The starting design is a 66-residue minibinder of three helices, set against a peroxiredoxin from Algoriphagus.

Starting design: SRKELFDIAMALLFQFAETGEEPTAKTIIRRAEKYIKEKLGKRRLSEDELVELLDLVFEILDILNQ

Target, possibly one domain of the full protein: MELLKEKPGLELQHLYGKYGELEKALYDPNEPYKKYRRDPELRPKIGENFPEFVFKTIEGEEFGKDQLNEKWVLIHFNHLTQFIKKPVWDKLYLDLQKAKKNYSIECFSLFAYEEDLKTSFGEYQPIIHLVNNGRGFFERYHIIKSPTSVLINPDGLVIQYYFESEAIEFLPFLETQEKHHLNQPN

Computed backbone of the complex, before any changes:
């Protein structure tokens, strides 16, 4: 049995018959900032609990959100390796190394489309965990811009987003939360 | 524009349908660069445009597979 005959691929007649419908589904001139099934208004908001996840790294290790309780989590969403700006990436790596001296933090760099991550980025592990084939997470969390980073505190709450060229300045949040805990009334 | 990128995405999908080649990030980028150079006179898409084009192609494929 030929599997291609049972899994309909792209067909010219299908595309022609669907052009107008697809255009309407994917383009709203009143809301040009949206993508299909992605809306910035629906992203997990600052102060809200970040939804559940299980990340499987390129090394085969799985990290569930429940397993990361009492740790800071930084999720770094990328579309492709070729768009990574090396100075930004290297700064993130150094800042994470610095943060790990005093704080429990895990960083996951997710790539929407499959790439060979080990050759170009394997040396940064385990400081930055690498997750390929991550498009589904972009859709689930309504991530539109690339790169996008989200900082999640040890209680699982969203603290901050960083978009595109914004510097990922997460260290002050770690320092502020530690000071707050030390100063709590008895 | 998003409309222009949608039209490019559709053109690439017609090419994939015609040739039987599988749409992947690599093949989409390769065909997009060729299409832009030959048909529209532009030399390159920006990174933001490539990101949006990739998302559009896969969003269309998701809809077609529903």
């Amino acid at each position: 049995m030929e599997l291609l005959k049972e899994k309909p691929g792209l067909e010219l007649q299908h595309l022609y018959g669907k052009y107008g419908e697809l255009e309407k589904a994917l383009y709203d001139p009143n809301e040009p900032y949206k993508k299909y099934r992605r809306d910035p208004e629906l992203r997990p908001k600052i102060g809200e609990n970040f939804p559940e996840f299980v990340f499987k790294t390129i090394e085969g290790e799985e990290f569930g959100k429940d397993q990361l309780n009492e740790k800071w989590v930084l999720i770094h969403f990328n579309h492709l390796t070729q768009f990574i700006k090396k100075p930004v990436w290297d700064k993130l790596y150094l800042d994470l190394q610095k943060a790990k001296k005093n704080y429990s933090i895990e960083c996951f760099s997710l790539f929407a489309y499959e790439e060979d991550l080990k050759t170009s980025f394997g040396e940064y592990q385990p400081i930055i965990h690498l997750v390929n084939n991550g498009r589904g997470f972009f859709e689930r969390y309504h991530i539109i811009k690339s790169p996008t980073s989200v900082l999640i505190n040890p209680d699982g709450l969203v603290i901050q987003y960083y978009f595109e060229s914004e510097a990922i300045e997460f260290l002050p949040f770690l320092e502020t939360q530690e000071k707050h805990h030390l100063n709590q009334p008895n | 524009s998003r409309k222009e990128l949608f039209d490019i995405a559709m053109a690439l999908l017609f090419q994939f349908a015609e040739t039987g080649e599988e749409p992947t990030a690599k093949t989409i980028i390769r065909r997009a660069e060729k299409y832009i150079k030959e048909k529209l006179g532009k030399r390159r898409l920006s990174e933001d445009e490539l990101v949006e084009l990739l998302d559009l192609v896969f969003e269309i494929l998701d809809i077609l597979n529903q």

The binder's first helix lays F6, M10 and F14 along a largely nonpolar helical face that includes target L12, L15, Y19, L22 and L26. Its second helix touches target Y113. Its third runs from target F83 and H79, past the basic K35, R38 and R135, back to target L22 and L26. Every structure and effect described here comes from computational prediction, with nothing measured. Each variant is built on the baseline, the best design so far.

What happens with K3R/V51I, in the first and third helices? The variant ranks better and becomes the baseline. R3 keeps the salt bridge to target E23 and adds a backbone hydrogen bond with target Y27. I51 stays against target H79 and F83 but leaves S146. Its extra carbon may suit those rings, though either change could be responsible.

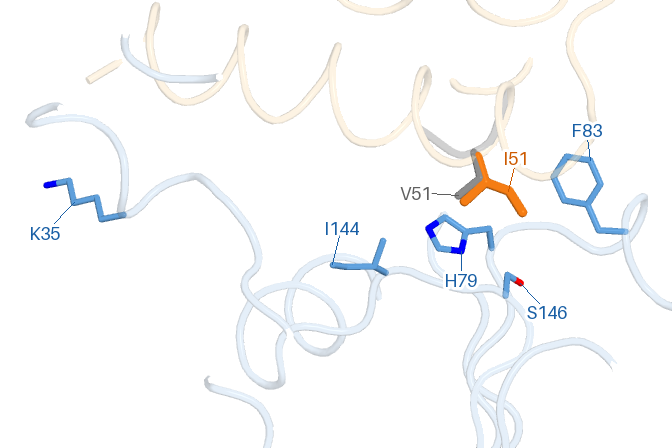
V51I is shown with the old side chain in gray, the new in orange, and target K35, H79, F83 and S146 in blue. Here and below, any dashes link polar atoms that lie close in one sampled model; some don't hold up in repeat predictions, and the text doesn't count them.

How does F6M/I60Y compare? It is a far poorer predicted binder. M6 loses the phenylalanine's contacts with target Y19 and L22, and binder D7 loses its hydrogen bond to that tyrosine. Y60 meets target L22 and L26 as isoleucine did, but a large ring with a hydroxyl may fit these leucines less well.

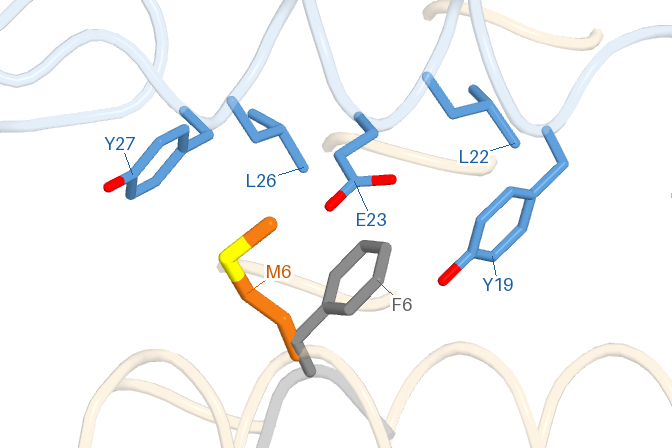
F6M is shown with target Y19, L22, E23, L26 and Y27.

What about L13E/F58L? This variant ranks far worse, and it cannot be placed reliably on the target. In the baseline, L13 touches target L15, while F58 lies against target Y113 and R135. A charge beside a leucine and the loss of an aromatic ring are both plausible costs.

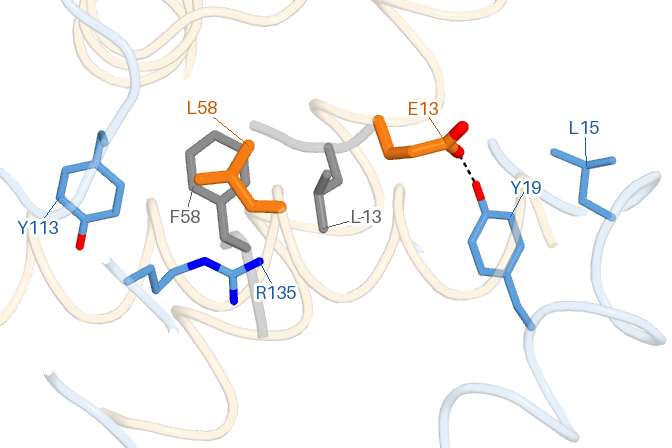
L13E and F58L appear with target L15, Y19, Y113 and R135.

Where does F6H/L64F land? It is expected to be a weaker binder. The more polar H6 keeps target Y19 and Y27 but lets go of L22, E23 and L26. Near the end of the third helix, F64 adds target L15 to K18 and L22. Neither that nor new salt bridges elsewhere seem to offset the first helix's reduced packing.

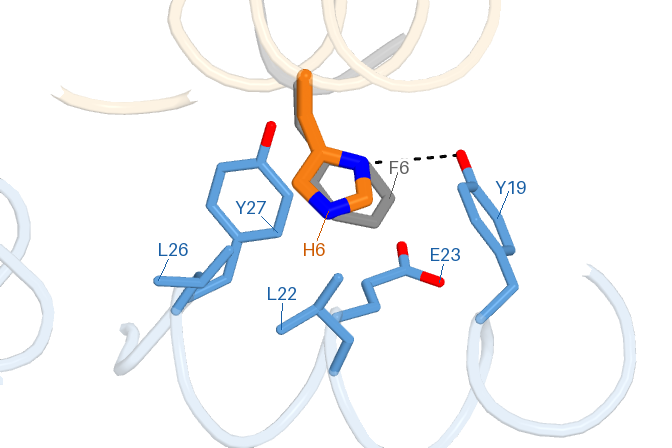
F6H appears beside target Y19, L22, E23, L26 and Y27.

What follows from I29T/I51Q? The result is a far poorer predicted binder, with no dependable placement. I29, in the second helix, only grazed target L80 and Q82, whereas I51 rested on target H79 and F83. Both replacements are more polar, which could disturb the interface or the binder's own fold.

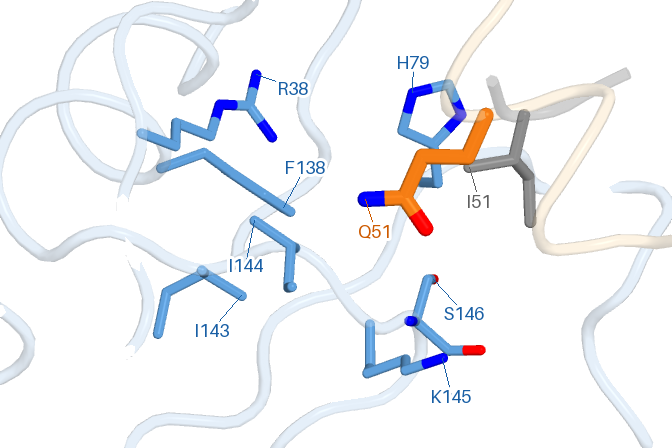
I51Q is drawn among target residues including R38, H79, I144 and S146.

How does F6Q/I51L fare? It ranks far worse, and its position on the target is uncertain. Glutamine puts an amide where F6 covered target leucines and tyrosines, while leucine moves the side chain's branch point beside target H79 and F83. Their effects cannot be separated.

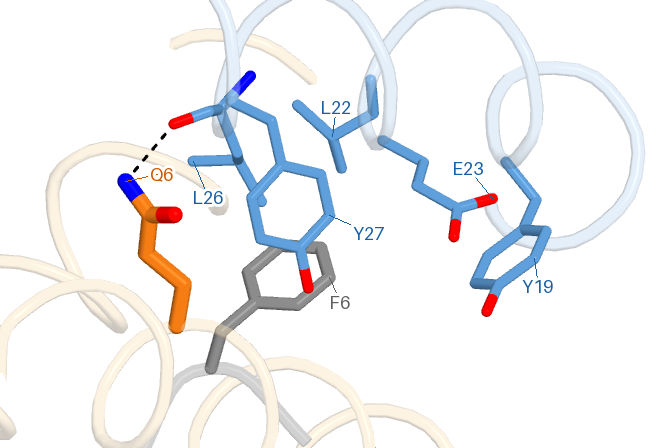
F6Q is drawn with target Y19, L22, E23, L26 and Y27.

What does R3F/F14V do, with both changes in the first helix? The variant is expected to be a much weaker binder. F3 touches target E23 but cannot form arginine's salt bridge, and the backbone hydrogen bond with target Y27 disappears. The shorter V14 retains target L12 and Y16 while losing L15 and Y19. Lost charge pairing and lost nonpolar coverage may both contribute.

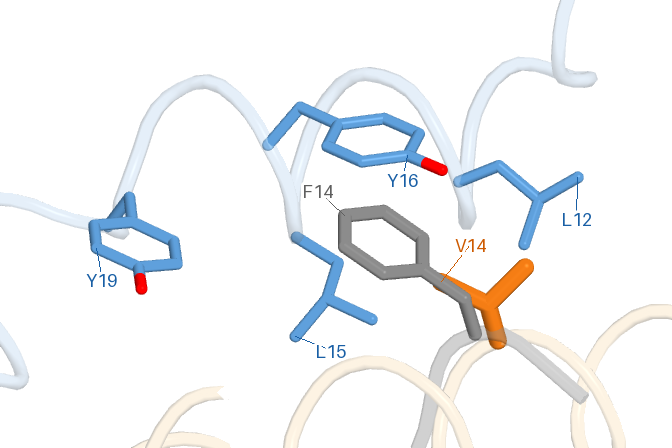
F14V is shown beside target L12, L15, Y16 and Y19.

And L54E/L64N, both in the third helix? It ranks far worse, without a trustworthy bound arrangement. L54 lay against target Y113, and L64 against target K18 and L22. Polar groups are costly to remove from water, so they probably replace these leucines poorly.

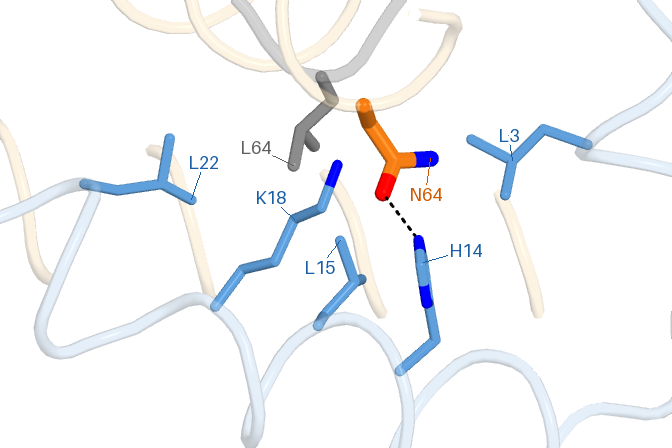
L64N appears with target L3, H14, L15, K18 and L22.

What comes of L13A/I51V? It is a poorer predicted binder. A13 no longer reaches target L15, although V51 still meets target H79 and F83. The binder shifts, and its F6 loses target L22, suggesting that the trimmed side chains helped to seat it.

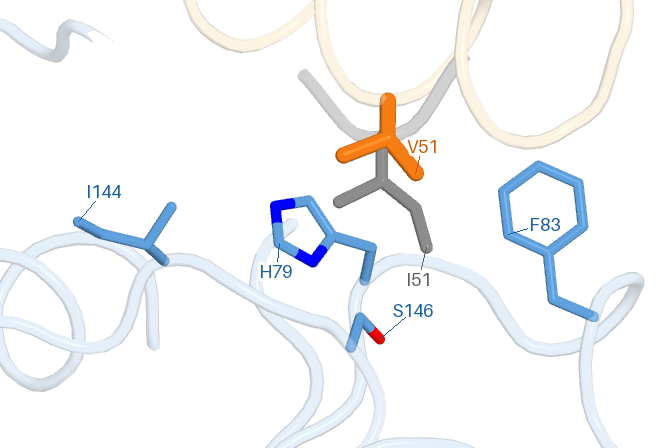
I51V is shown with target H79, F83, I144 and S146.

How does E4R/D55P turn out? It ranks far worse, and no reliable complex emerges. E4 had no stable partner on the target, but D55 formed a salt bridge with target R38 and hydrogen bonds with target H79 and Y113. Proline cannot reproduce these and may distort the third helix, making it the likelier cause.

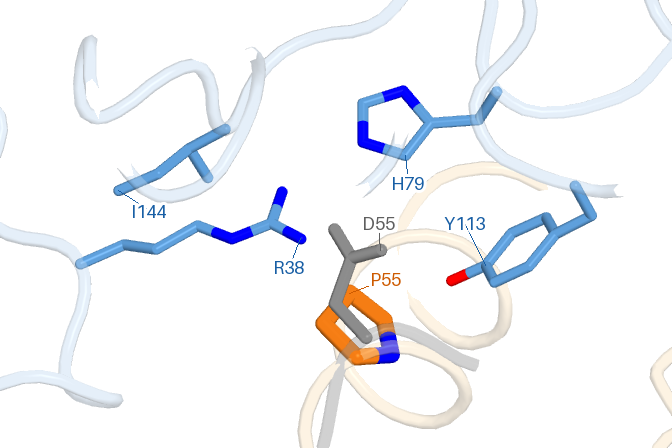
D55P is drawn with target R38, H79, Y113 and I144.

What is the effect of F6I/I51A? It ranks about the same, and the baseline stays. Of their predecessors' partners, I6 keeps only target L26 and A51 only target H79. The contacts do not explain why so much lost packing is tolerated. Still, in this combination neither a ring at binder position 6 nor bulk at 51 is essential.

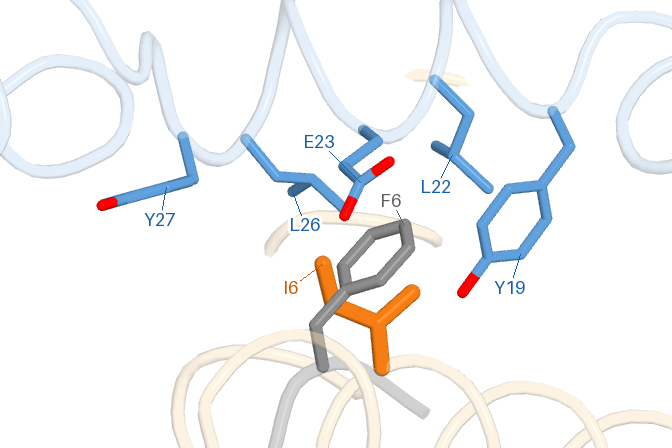
F6I is shown among target Y19, L22, E23, L26 and Y27.

Where does E4V/I51V stand? It is expected to be a weaker binder. Binder position 4 makes no lasting target contact either way. V51 keeps target H79 and F83, but binder D55 no longer packs against that histidine. A subtle difference in fit is possible, though size alone is a poor explanation given the alanine variant.

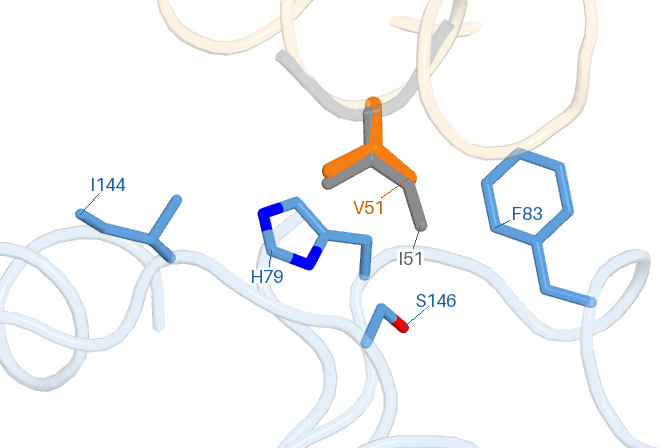
I51V appears beside target H79, F83, I144 and S146.

What happens with I51M/I60L? The variant is a far poorer predicted binder whose placement is unresolved. I51 sat against target H79 and F83, and I60 against target L22 and L26. Both replacements remain nonpolar, so shape presumably matters at one or both sites.

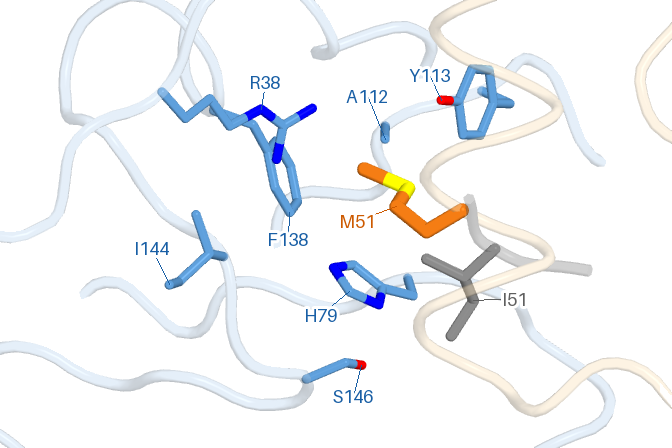
I51M is drawn among target residues including R38, H79, Y113 and I144.

How does R44K/E59D compare? It is expected to be a stronger binder and becomes the baseline. Binder position 44, in a loop, has no consistent target contact before or after. E59 rested against target R37, whereas D59 lies against target Y36 and forms salt bridges with target R38 and R135. Binder D55 also regains a bridge to target K35. The shorter acid probably sits better in this basic patch, despite nearing target E139, though K44 may contribute.

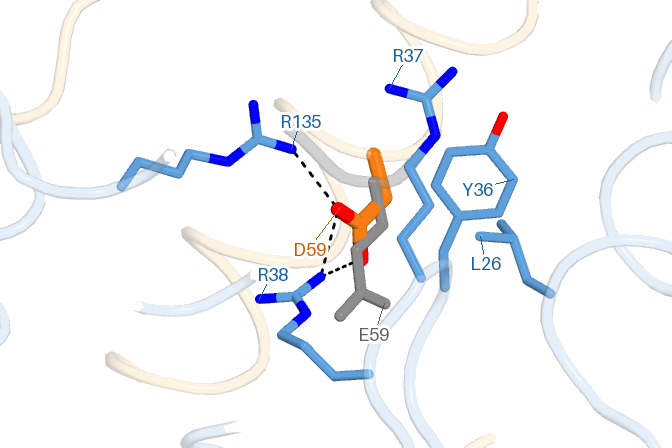
E59D is shown with target L26, Y36, R37, R38 and R135.

What does E52I/D59E do? It ranks far worse. E59 gives up the aspartate's salt bridges and merely brushes target R37 and R135. I52 loses the glutamate's faint contact with target Y27 and K35. This supports a preference for aspartate at binder position 59, although E52I may share the blame.

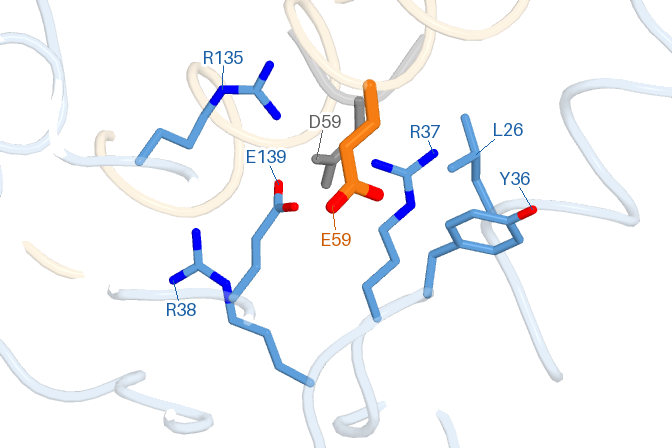
D59E appears with target Y36, R37, R38, R135 and E139.

The best design overall carries K3R/R44K/V51I/E59D. It ranks far better than the start, and its interface is predicted with confidence.

Final design: SRRELFDIAMALLFQFAETGEEPTAKTIIRRAEKYIKEKLGKRKLSEDELIELLDLVFDILDILNQ

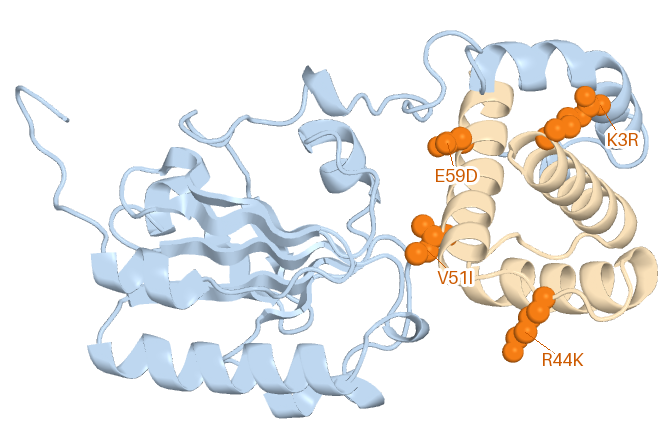
The whole final complex shows the target in pale blue and the binder in pale orange, with side chains that differ from the start as orange spheres.

Against this target, the predictions favor nonpolar packing combined with well-placed acids. Binder F6, M10, L13, F14, I60, I63 and L64 cover the target's helical face from L12 to L26, with binder R3 pairing with target E23 alongside. Binder I51, L54 and F58 supply nonpolar surface for target H79, F83 and Y113. Aspartates at binder positions 55 and 59 suit the basic patch of target K35, R38 and R135.

The predictions disfavor polar replacements at the nonpolar positions, proline at binder position 55, and loss of the charge pairs. Being nonpolar does not guarantee a fit: isoleucine is the best-supported choice at binder positions 51 and 60, although F6I/I51A is tolerated. Because all the changes come in pairs, each preference at a single position remains an inference.